# Side-chain replacements in a minibinder against an IraD/Gp25-like protein

The surface this binder covers on its target, an IraD/Gp25-like domain-containing protein, consists of a helix and a neighbouring strand. The helix presents leucine, methionine and two alanines, with lysines toward one end, while the strand carries several polar and charged side chains.

Target sequence: MAGLNKHSGHAIDDLAHIQQSVADVLTTPLGSRLMRRDYGSEIPALIDQPLNGATRLRVMAATATALKKWEPRIRAQRVTLEQSQQHGALSVTVEAERIDGPRGQQPVALSIPLRA

Starting binder, 87 residues: DEVAEFLDRIYKKYLKMPNEKPVAYVHGDLFAILASKGDKRTLIFQGEGVNLIVKDGKVILRLGNKKMELKSVKEALKLIAEYVNSQ

Here is the predicted structure of the unmutated complex.
Amino acid sequence: MAGLNKHSGHAIDDLAHIQQSVADVLTTPLGSRLMRRDYGSEIPALIDQPLNGATRLRVMAATATALKKWEPRIRAQRVTLEQSQQHGALSVTVEAERIDGPRGQQPVALSIPLRA
Amino acid sequence: DEVAEFLDRIYKKYLKMPNEKPVAYVHGDLFAILASKGDKRTLIFQGEGVNLIVKDGKVILRLGNKKMELKSVKEALKLIAEYVNSQ
């Protein structure tokens, strides 16, 4: 029963778990987990270098690939990348359809920091 | 089918692109990136053995090992749908 709605009035729901899972997948370097070396994404390695047009495309593609493999509760539909000019902060927005919701499929939008 | 419908939506977005940041649209293992700046439009499509680059008035399509230059984005997307559906 761990993870059920134990917080009276404000429960951790499946969407919050989905967002946490998405953030974990996208920010975990491939090969970094001893028991699941294919878990994660290429994004940590890609953002260690300057983001040009080609690298930006790779980050967007890596987002879609990693989520299809590791977060099956959503179906990604639209990916955009936001970059701050001042501090190099980087985040990705994923617009997706949630396919496991209790009332059928629902659109969701997740904003995931990739680099502060 | 769903691939053809996805590509039709991409074509319509390509025709109507506003000036905005690059956006990737996803359908399964296929994705399309649309970008525009002023009157210049870019479409990059990738996945399932296909690569399409539409830039600077050129339409360069790769289907597996075959590379070709086309004059029409609409024709390129139709060829992609046929190729992907034949898998």
């Amino acid at each position: 029963m761990a993870g059920l709605n134990k917080h009276s009035g404000h429960a951790i729901d499946d969407l919050a778990h989905i967002q946490q899972s998405v953030a974990d997948v996208l920010t975990t370097p491939l090969g970094s987990r001893l028991m699941r070396r294919d878990y994660g994404s290429e994004i940590p390695a890609l953002i260690d270098q300057p983001l040009n047009g080609a690298t930006r495309l790779r980050v967007m593609a890596a987002t879609a690939t990693a989520l299809k493999k590791w977060e099956p509760r959503i179906r990604a539909q639209r990916v955009t990348l936001e970059q701050s000019q001042q501090h190099g902060a980087l985040s990705v927005t994923v617009e997706a359809e949630r396919i496991d919701g209790p009332r059928g499929q629902q659109p969701v939008a997740l904003s995931i920091p990739l680099r502060a | 089918d769903e691939v053809a419908e996805f590509l039709d939506r991409i074509y319509k977005k390509y025709l109507k692109m506003p000036n905005e940041k690059p956006v990737a649209y996803v359908h399964g293992d296929l994705f399309a990136i649309l970008a525009s700046k002023g009157d210049k439009r870019t479409l990059i499509f990738q996945g399932e053995g296909v690569n399409l680059i539409v830039k600077d008035g050129k339409v360069i399509l790769r289907l597996g090992n075959k590379k070709m230059e086309l004059k029409s984005v609409k024709e390129a997307l139709k060829l992609i749908a046929e190729y992907v559906n034949s898998q």

The binder's first strand pairs with the target strand through backbone hydrogen bonds, from binder A24 to target V79 and from binder V26 to target Q77. All structures and effects on binding described here come from computation, not from experiment. Each variant is compared with the reference, meaning the best design up to that point.

## T42→M

Problem: What happens when methionine replaces T42 in the binder's third strand?

Solution: The modelled interface improves, and M42 is carried forward. Threonine has no steady contact with the target, whereas methionine just reaches target L57. The longer, nonpolar side chain probably helps cover that leucine, although the contact is light.

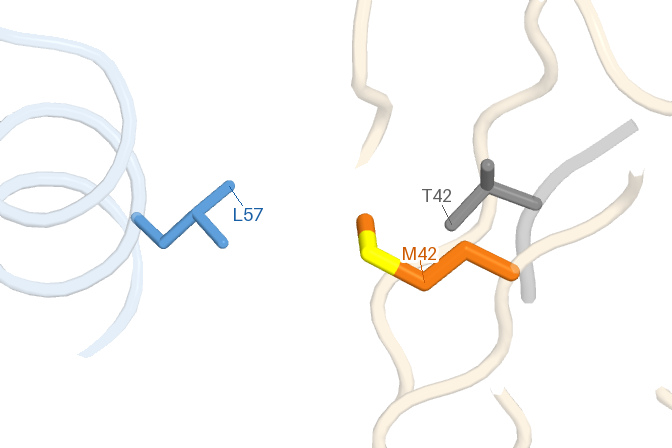
T42→M beside target L57, with the old side chain gray, the new one orange and the target blue. Dashes in these pictures mark polar contacts in a single prediction; some don't hold up in repeat predictions, and the text doesn't count them.

## V26→A

Problem: How does the binder respond to V26→A in its first strand?

Solution: Predicted binding is much weaker, so V26 stays. Valine nestles against target A64, A76 and Q77. Alanine keeps the Q77 contact and backbone hydrogen bond but loses both target alanines, suggesting that strand pairing needs the support of a side chain that fills this space.

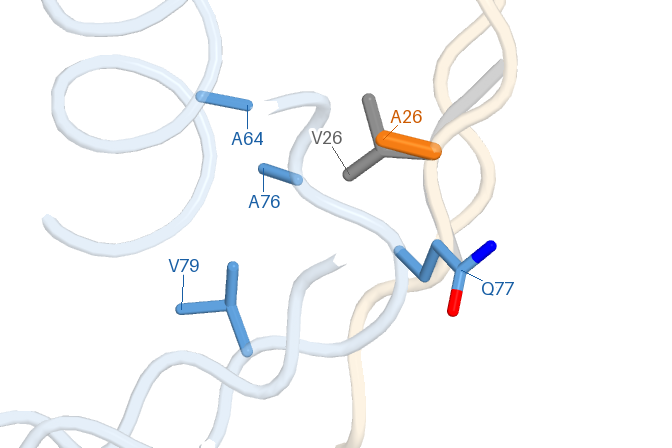
V26→A with target A64, A76, Q77 and V79.

## V23→Q

Problem: What does glutamine do in place of V23, also in the binder's first strand?

Solution: It is predicted to impair binding and is not kept. Valine rests against target R78 and T80, and glutamine trades that packing for a hydrogen bond to R78. The polar link apparently does not repay the lost fit.

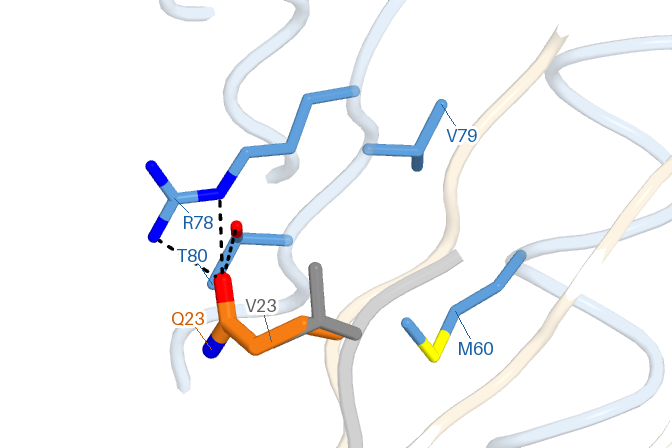
V23→Q with target M60, R78, V79 and T80.

## F31→I

Problem: What is the effect of F31→I in the binder's second strand?

Solution: The replacement is predicted to be beneficial, and I31 joins M42 in the reference. Phenylalanine contacts target A61, while isoleucine meets both A61 and A64. A branched aliphatic chain may fit this alanine patch on the helix more closely than a flat ring.

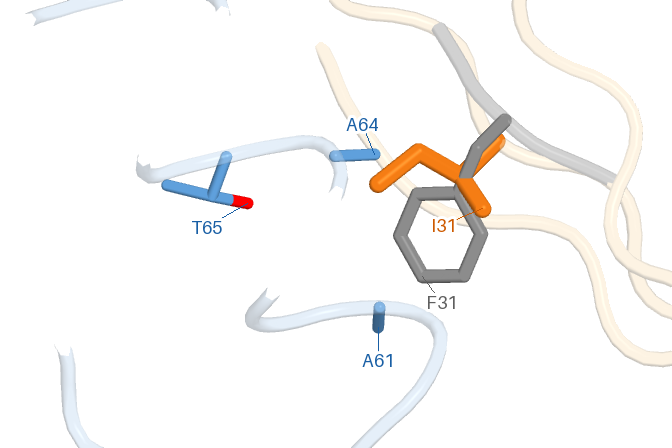
F31→I with target A61, A64 and T65.

## V23→H

Problem: How does histidine compare with valine at binder position 23?

Solution: The modelled interface deteriorates, and valine remains. Histidine lies against the same target residues, R78 and T80, so the contacts alone do not explain the result. Its polar ring may match that surface less well.

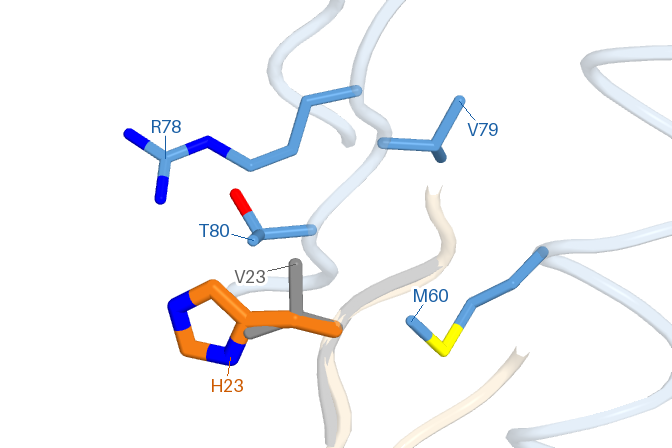
V23→H near target M60, R78, V79 and T80.

## K21→Y

Problem: What follows from K21→Y, in the loop before the binder's first strand?

Solution: This variant is predicted to be deleterious, so K21 is retained. Lysine forms a salt bridge with target E82, whereas uncharged tyrosine finds no lasting partner. Losing the charge pair is the likely cost.

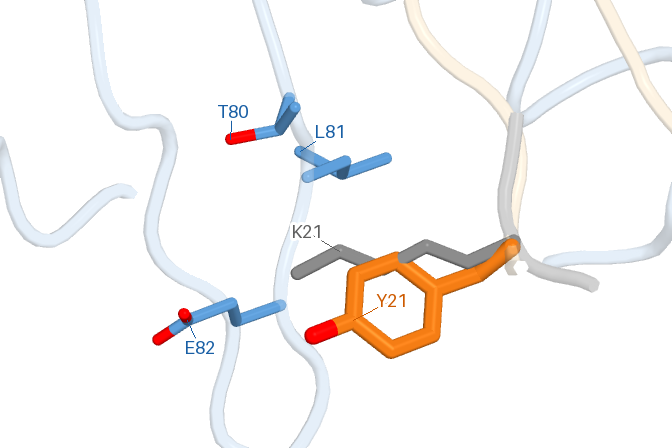
K21→Y with target T80, L81 and E82.

## G28→P

Problem: What if proline replaces G28, in the loop after the binder's first strand?

Solution: Predicted binding is weaker, and the reference keeps glycine. G28 only grazes target K68. With proline the backbone makes a hydrogen bond to that lysine, but binder V23 loses its packing against target R78. The more rigid loop may shift the strand, costing more than the new bond provides.

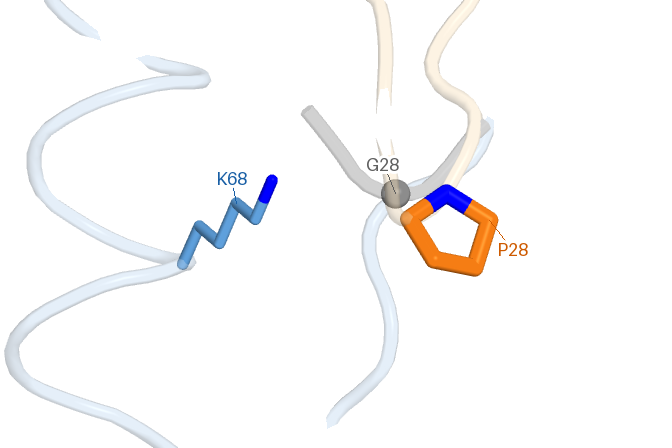
G28→P beside target K68.

## V23→Y

Problem: How does the binder fare with the first-strand replacement V23→Y?

Solution: Tyrosine is predicted to impair binding and is set aside. It preserves the contacts with target R78 and T80, and binder P22 gains a backbone hydrogen bond to T80. These contacts do not account for the decline, though the bulky ring may be hard to accommodate.

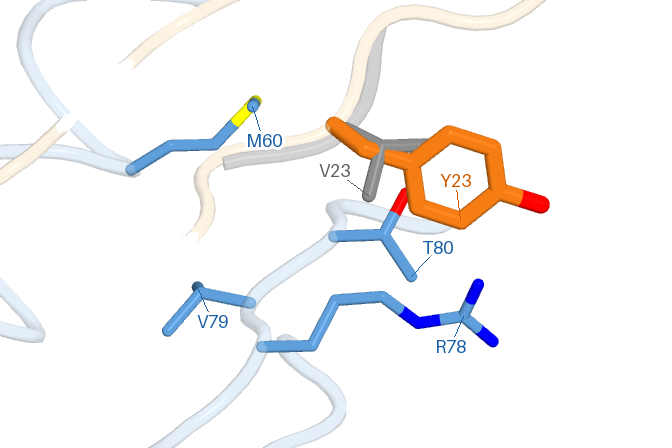
V23→Y alongside target M60, R78, V79 and T80.

## D29→Y

Problem: What comes of exchanging the binder's loop residue D29 for tyrosine?

Solution: The exchange is predicted to be advantageous, and the reference now carries Y29, I31 and M42. Aspartate forms a salt bridge with target K68 in the starting model, but by this stage it only brushes that residue. Tyrosine settles against K68, plausibly laying its ring along the lysine's hydrocarbon stem.

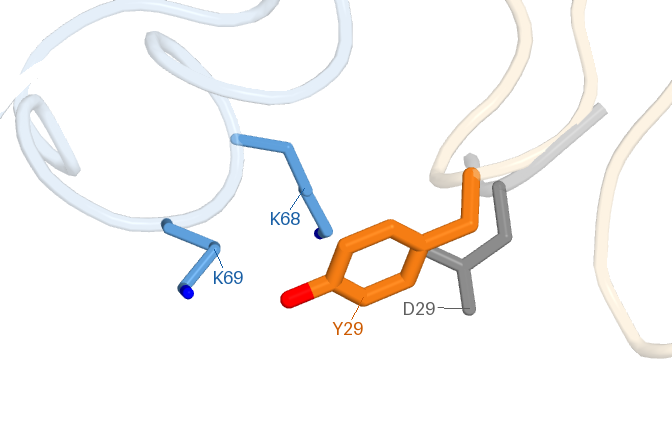
D29→Y with target K68 and K69.

## V23→F

Problem: What does phenylalanine do in place of the binder's V23?

Solution: It is predicted to be severely damaging, and V23 stays. Valine fits against target R78 and T80, but this variant cannot be placed reliably on the target, so its contacts are unknown. Hydrophobic character alone seems insufficient here.

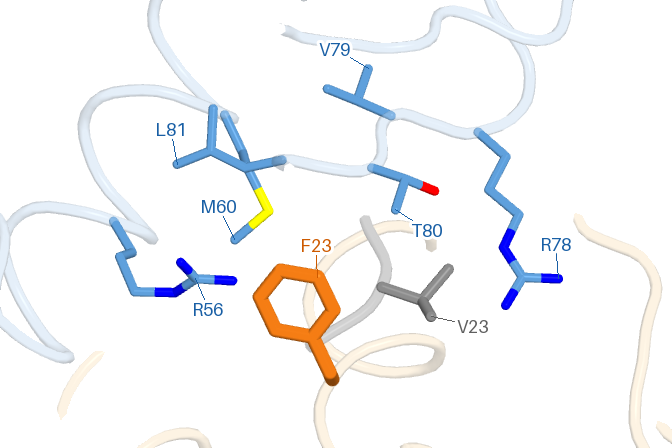
V23→F amid target R56, M60, R78, V79, T80 and L81.

## K21→F

Problem: How does K21→F in the binder's loop affect the interface?

Solution: Predicted binding is far weaker, and lysine is kept. Phenylalanine cannot form the salt bridge to target E82, and the modelling yields no trustworthy arrangement of the complex. Tyrosine also removes the charge, so that loss alone does not explain the steeper decline.

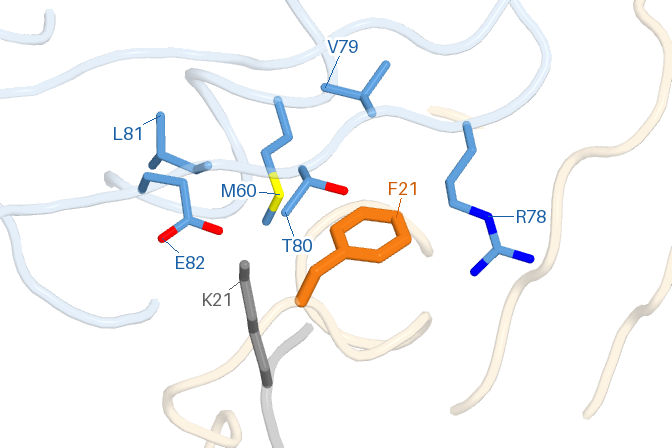
K21→F with target M60 and the strand from R78 to E82.

## V23→D

Problem: What happens when V23→D puts a negative charge in the binder's first strand?

Solution: The replacement is predicted to be strongly deleterious and is not adopted. Although aspartate could in principle pair with target R78, no dependable bound position emerges. It may sacrifice valine's nonpolar contact with R78 and T80, and it is generally a poor strand former.

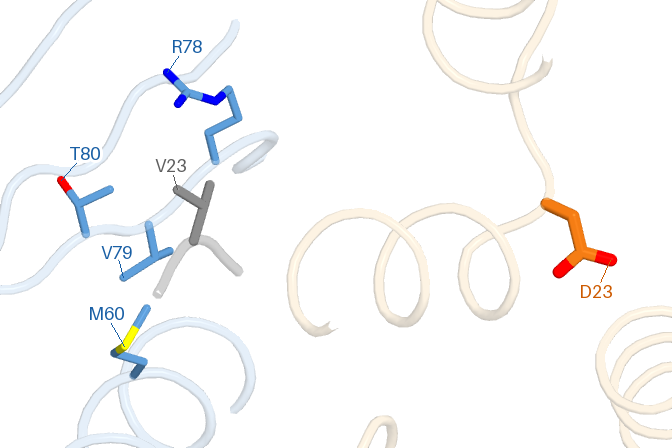
V23→D laid onto the reference pose, with target M60, R78, V79 and T80.

## Y25→K

Problem: What is the result of placing lysine at Y25 in the binder's first strand?

Solution: The modelled interface deteriorates sharply, so Y25 remains. Tyrosine leans against target R78, while lysine brings a positive charge close to that arginine. Repulsion probably compounds the loss of the ring's contact.

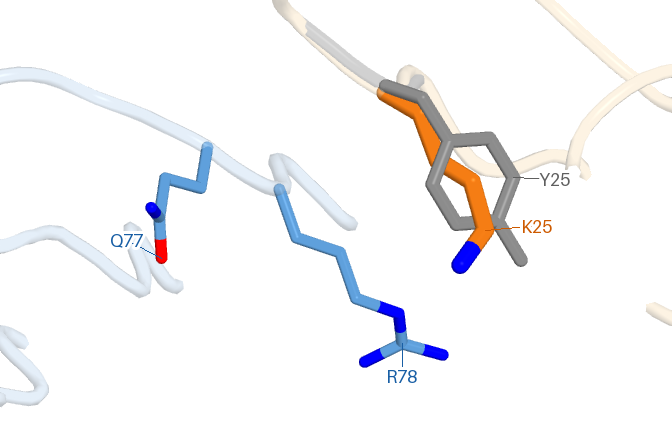
Y25→K with target Q77 and R78.

## Q46→M

Problem: How does methionine perform in place of Q46 in the binder's third strand?

Solution: It is predicted to impair binding greatly, and glutamine stays. Q46 makes only glancing contact with target A61, yet the methionine variant has no reliably modelled binding mode. That slight original contact offers no explanation for so large an effect.

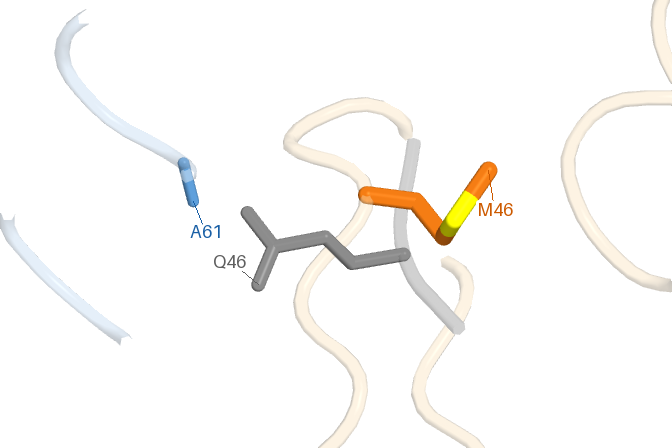
Q46→M laid onto the reference pose, beside target A61.

## Y29→E

Problem: What does glutamate do in place of the binder's loop residue Y29?

Solution: Predicted binding is weaker, so tyrosine is retained. Both side chains lie against target K68, but glutamate shows no salt bridge despite its opposite charge. Together with the aspartate comparison, this suggests that a broad ring serves better here than an acid.

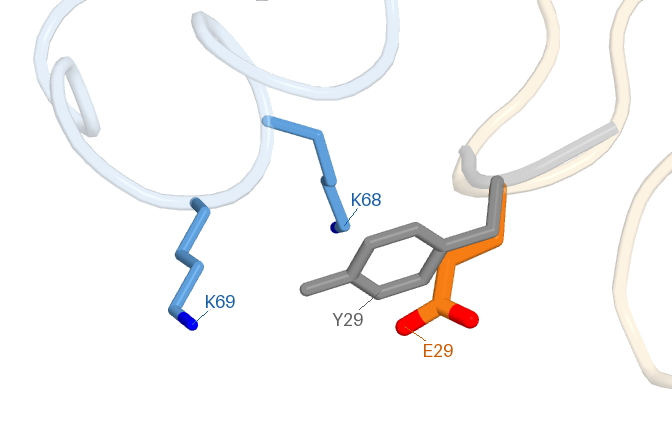
Y29→E with target K68 and K69.

## Q46→V

Problem: What is the effect of Q46→V in the binder's third strand?

Solution: The replacement is predicted to be neutral, and the reference keeps Q46. Like glutamine, valine merely skims target A61. The position appears to add little directly, although the methionine result argues against treating it as freely variable.

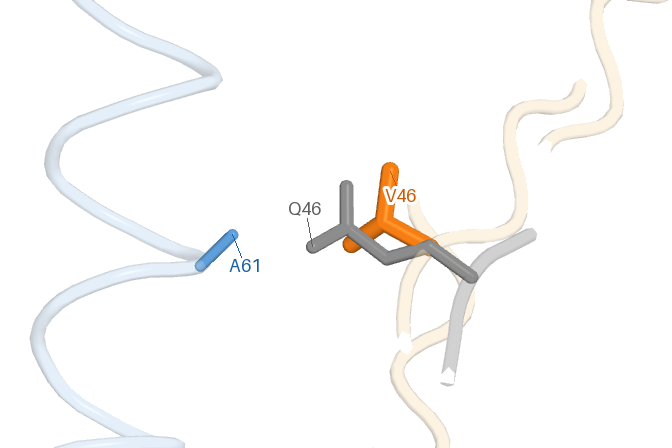
Q46→V beside target A61.

## The final design and what the target asks of a binder

The best design overall is D29→Y/F31→I/T42→M. Its predicted binding is much stronger than that of the starting binder, and its interface is modelled with confidence.

Final sequence: DEVAEFLDRIYKKYLKMPNEKPVAYVHGYLIAILASKGDKRMLIFQGEGVNLIVKDGKVILRLGNKKMELKSVKEALKLIAEYVNSQ

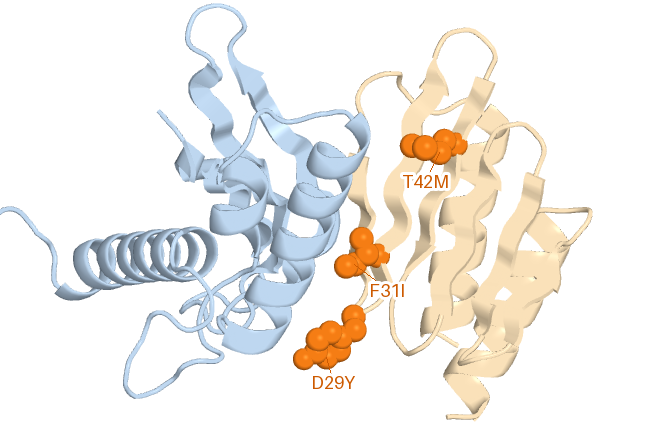
The whole final complex, with the target pale blue, the binder pale orange and the side chains of D29→Y/F31→I/T42→M as orange spheres.

The predictions favor a binder strand that pairs with target Q77 and V79 through the backbones of V26 and A24. Along it, binder V26 supplies enough nonpolar bulk to reach target A64 and A76, and compact, branched V23 suits target R78 and T80 better than any alternative tried. Binder Y25 offers a ring to target R78, and K21 offers a positive charge to target E82.

Over the target helix, the models favor nonpolar coverage. Binder I31 meets target A61 and A64, while binder P22, I33 and M42 gather around target L57, and binder P22 and A24 cover target M60. Beside target K68, tyrosine at binder position 29 is preferred to either acidic residue.

On the binder, the predictions argue against shrinking V26, putting aromatic or polar residues at position 23, and trading K21 for a ring. They also disfavor a positive charge at position 25, proline at 28 and methionine at 46. An added hydrogen bond or a nearby opposite charge is not enough by itself to improve predicted binding on this surface, where the modelled gains all accompany added side-chain contact with the helix.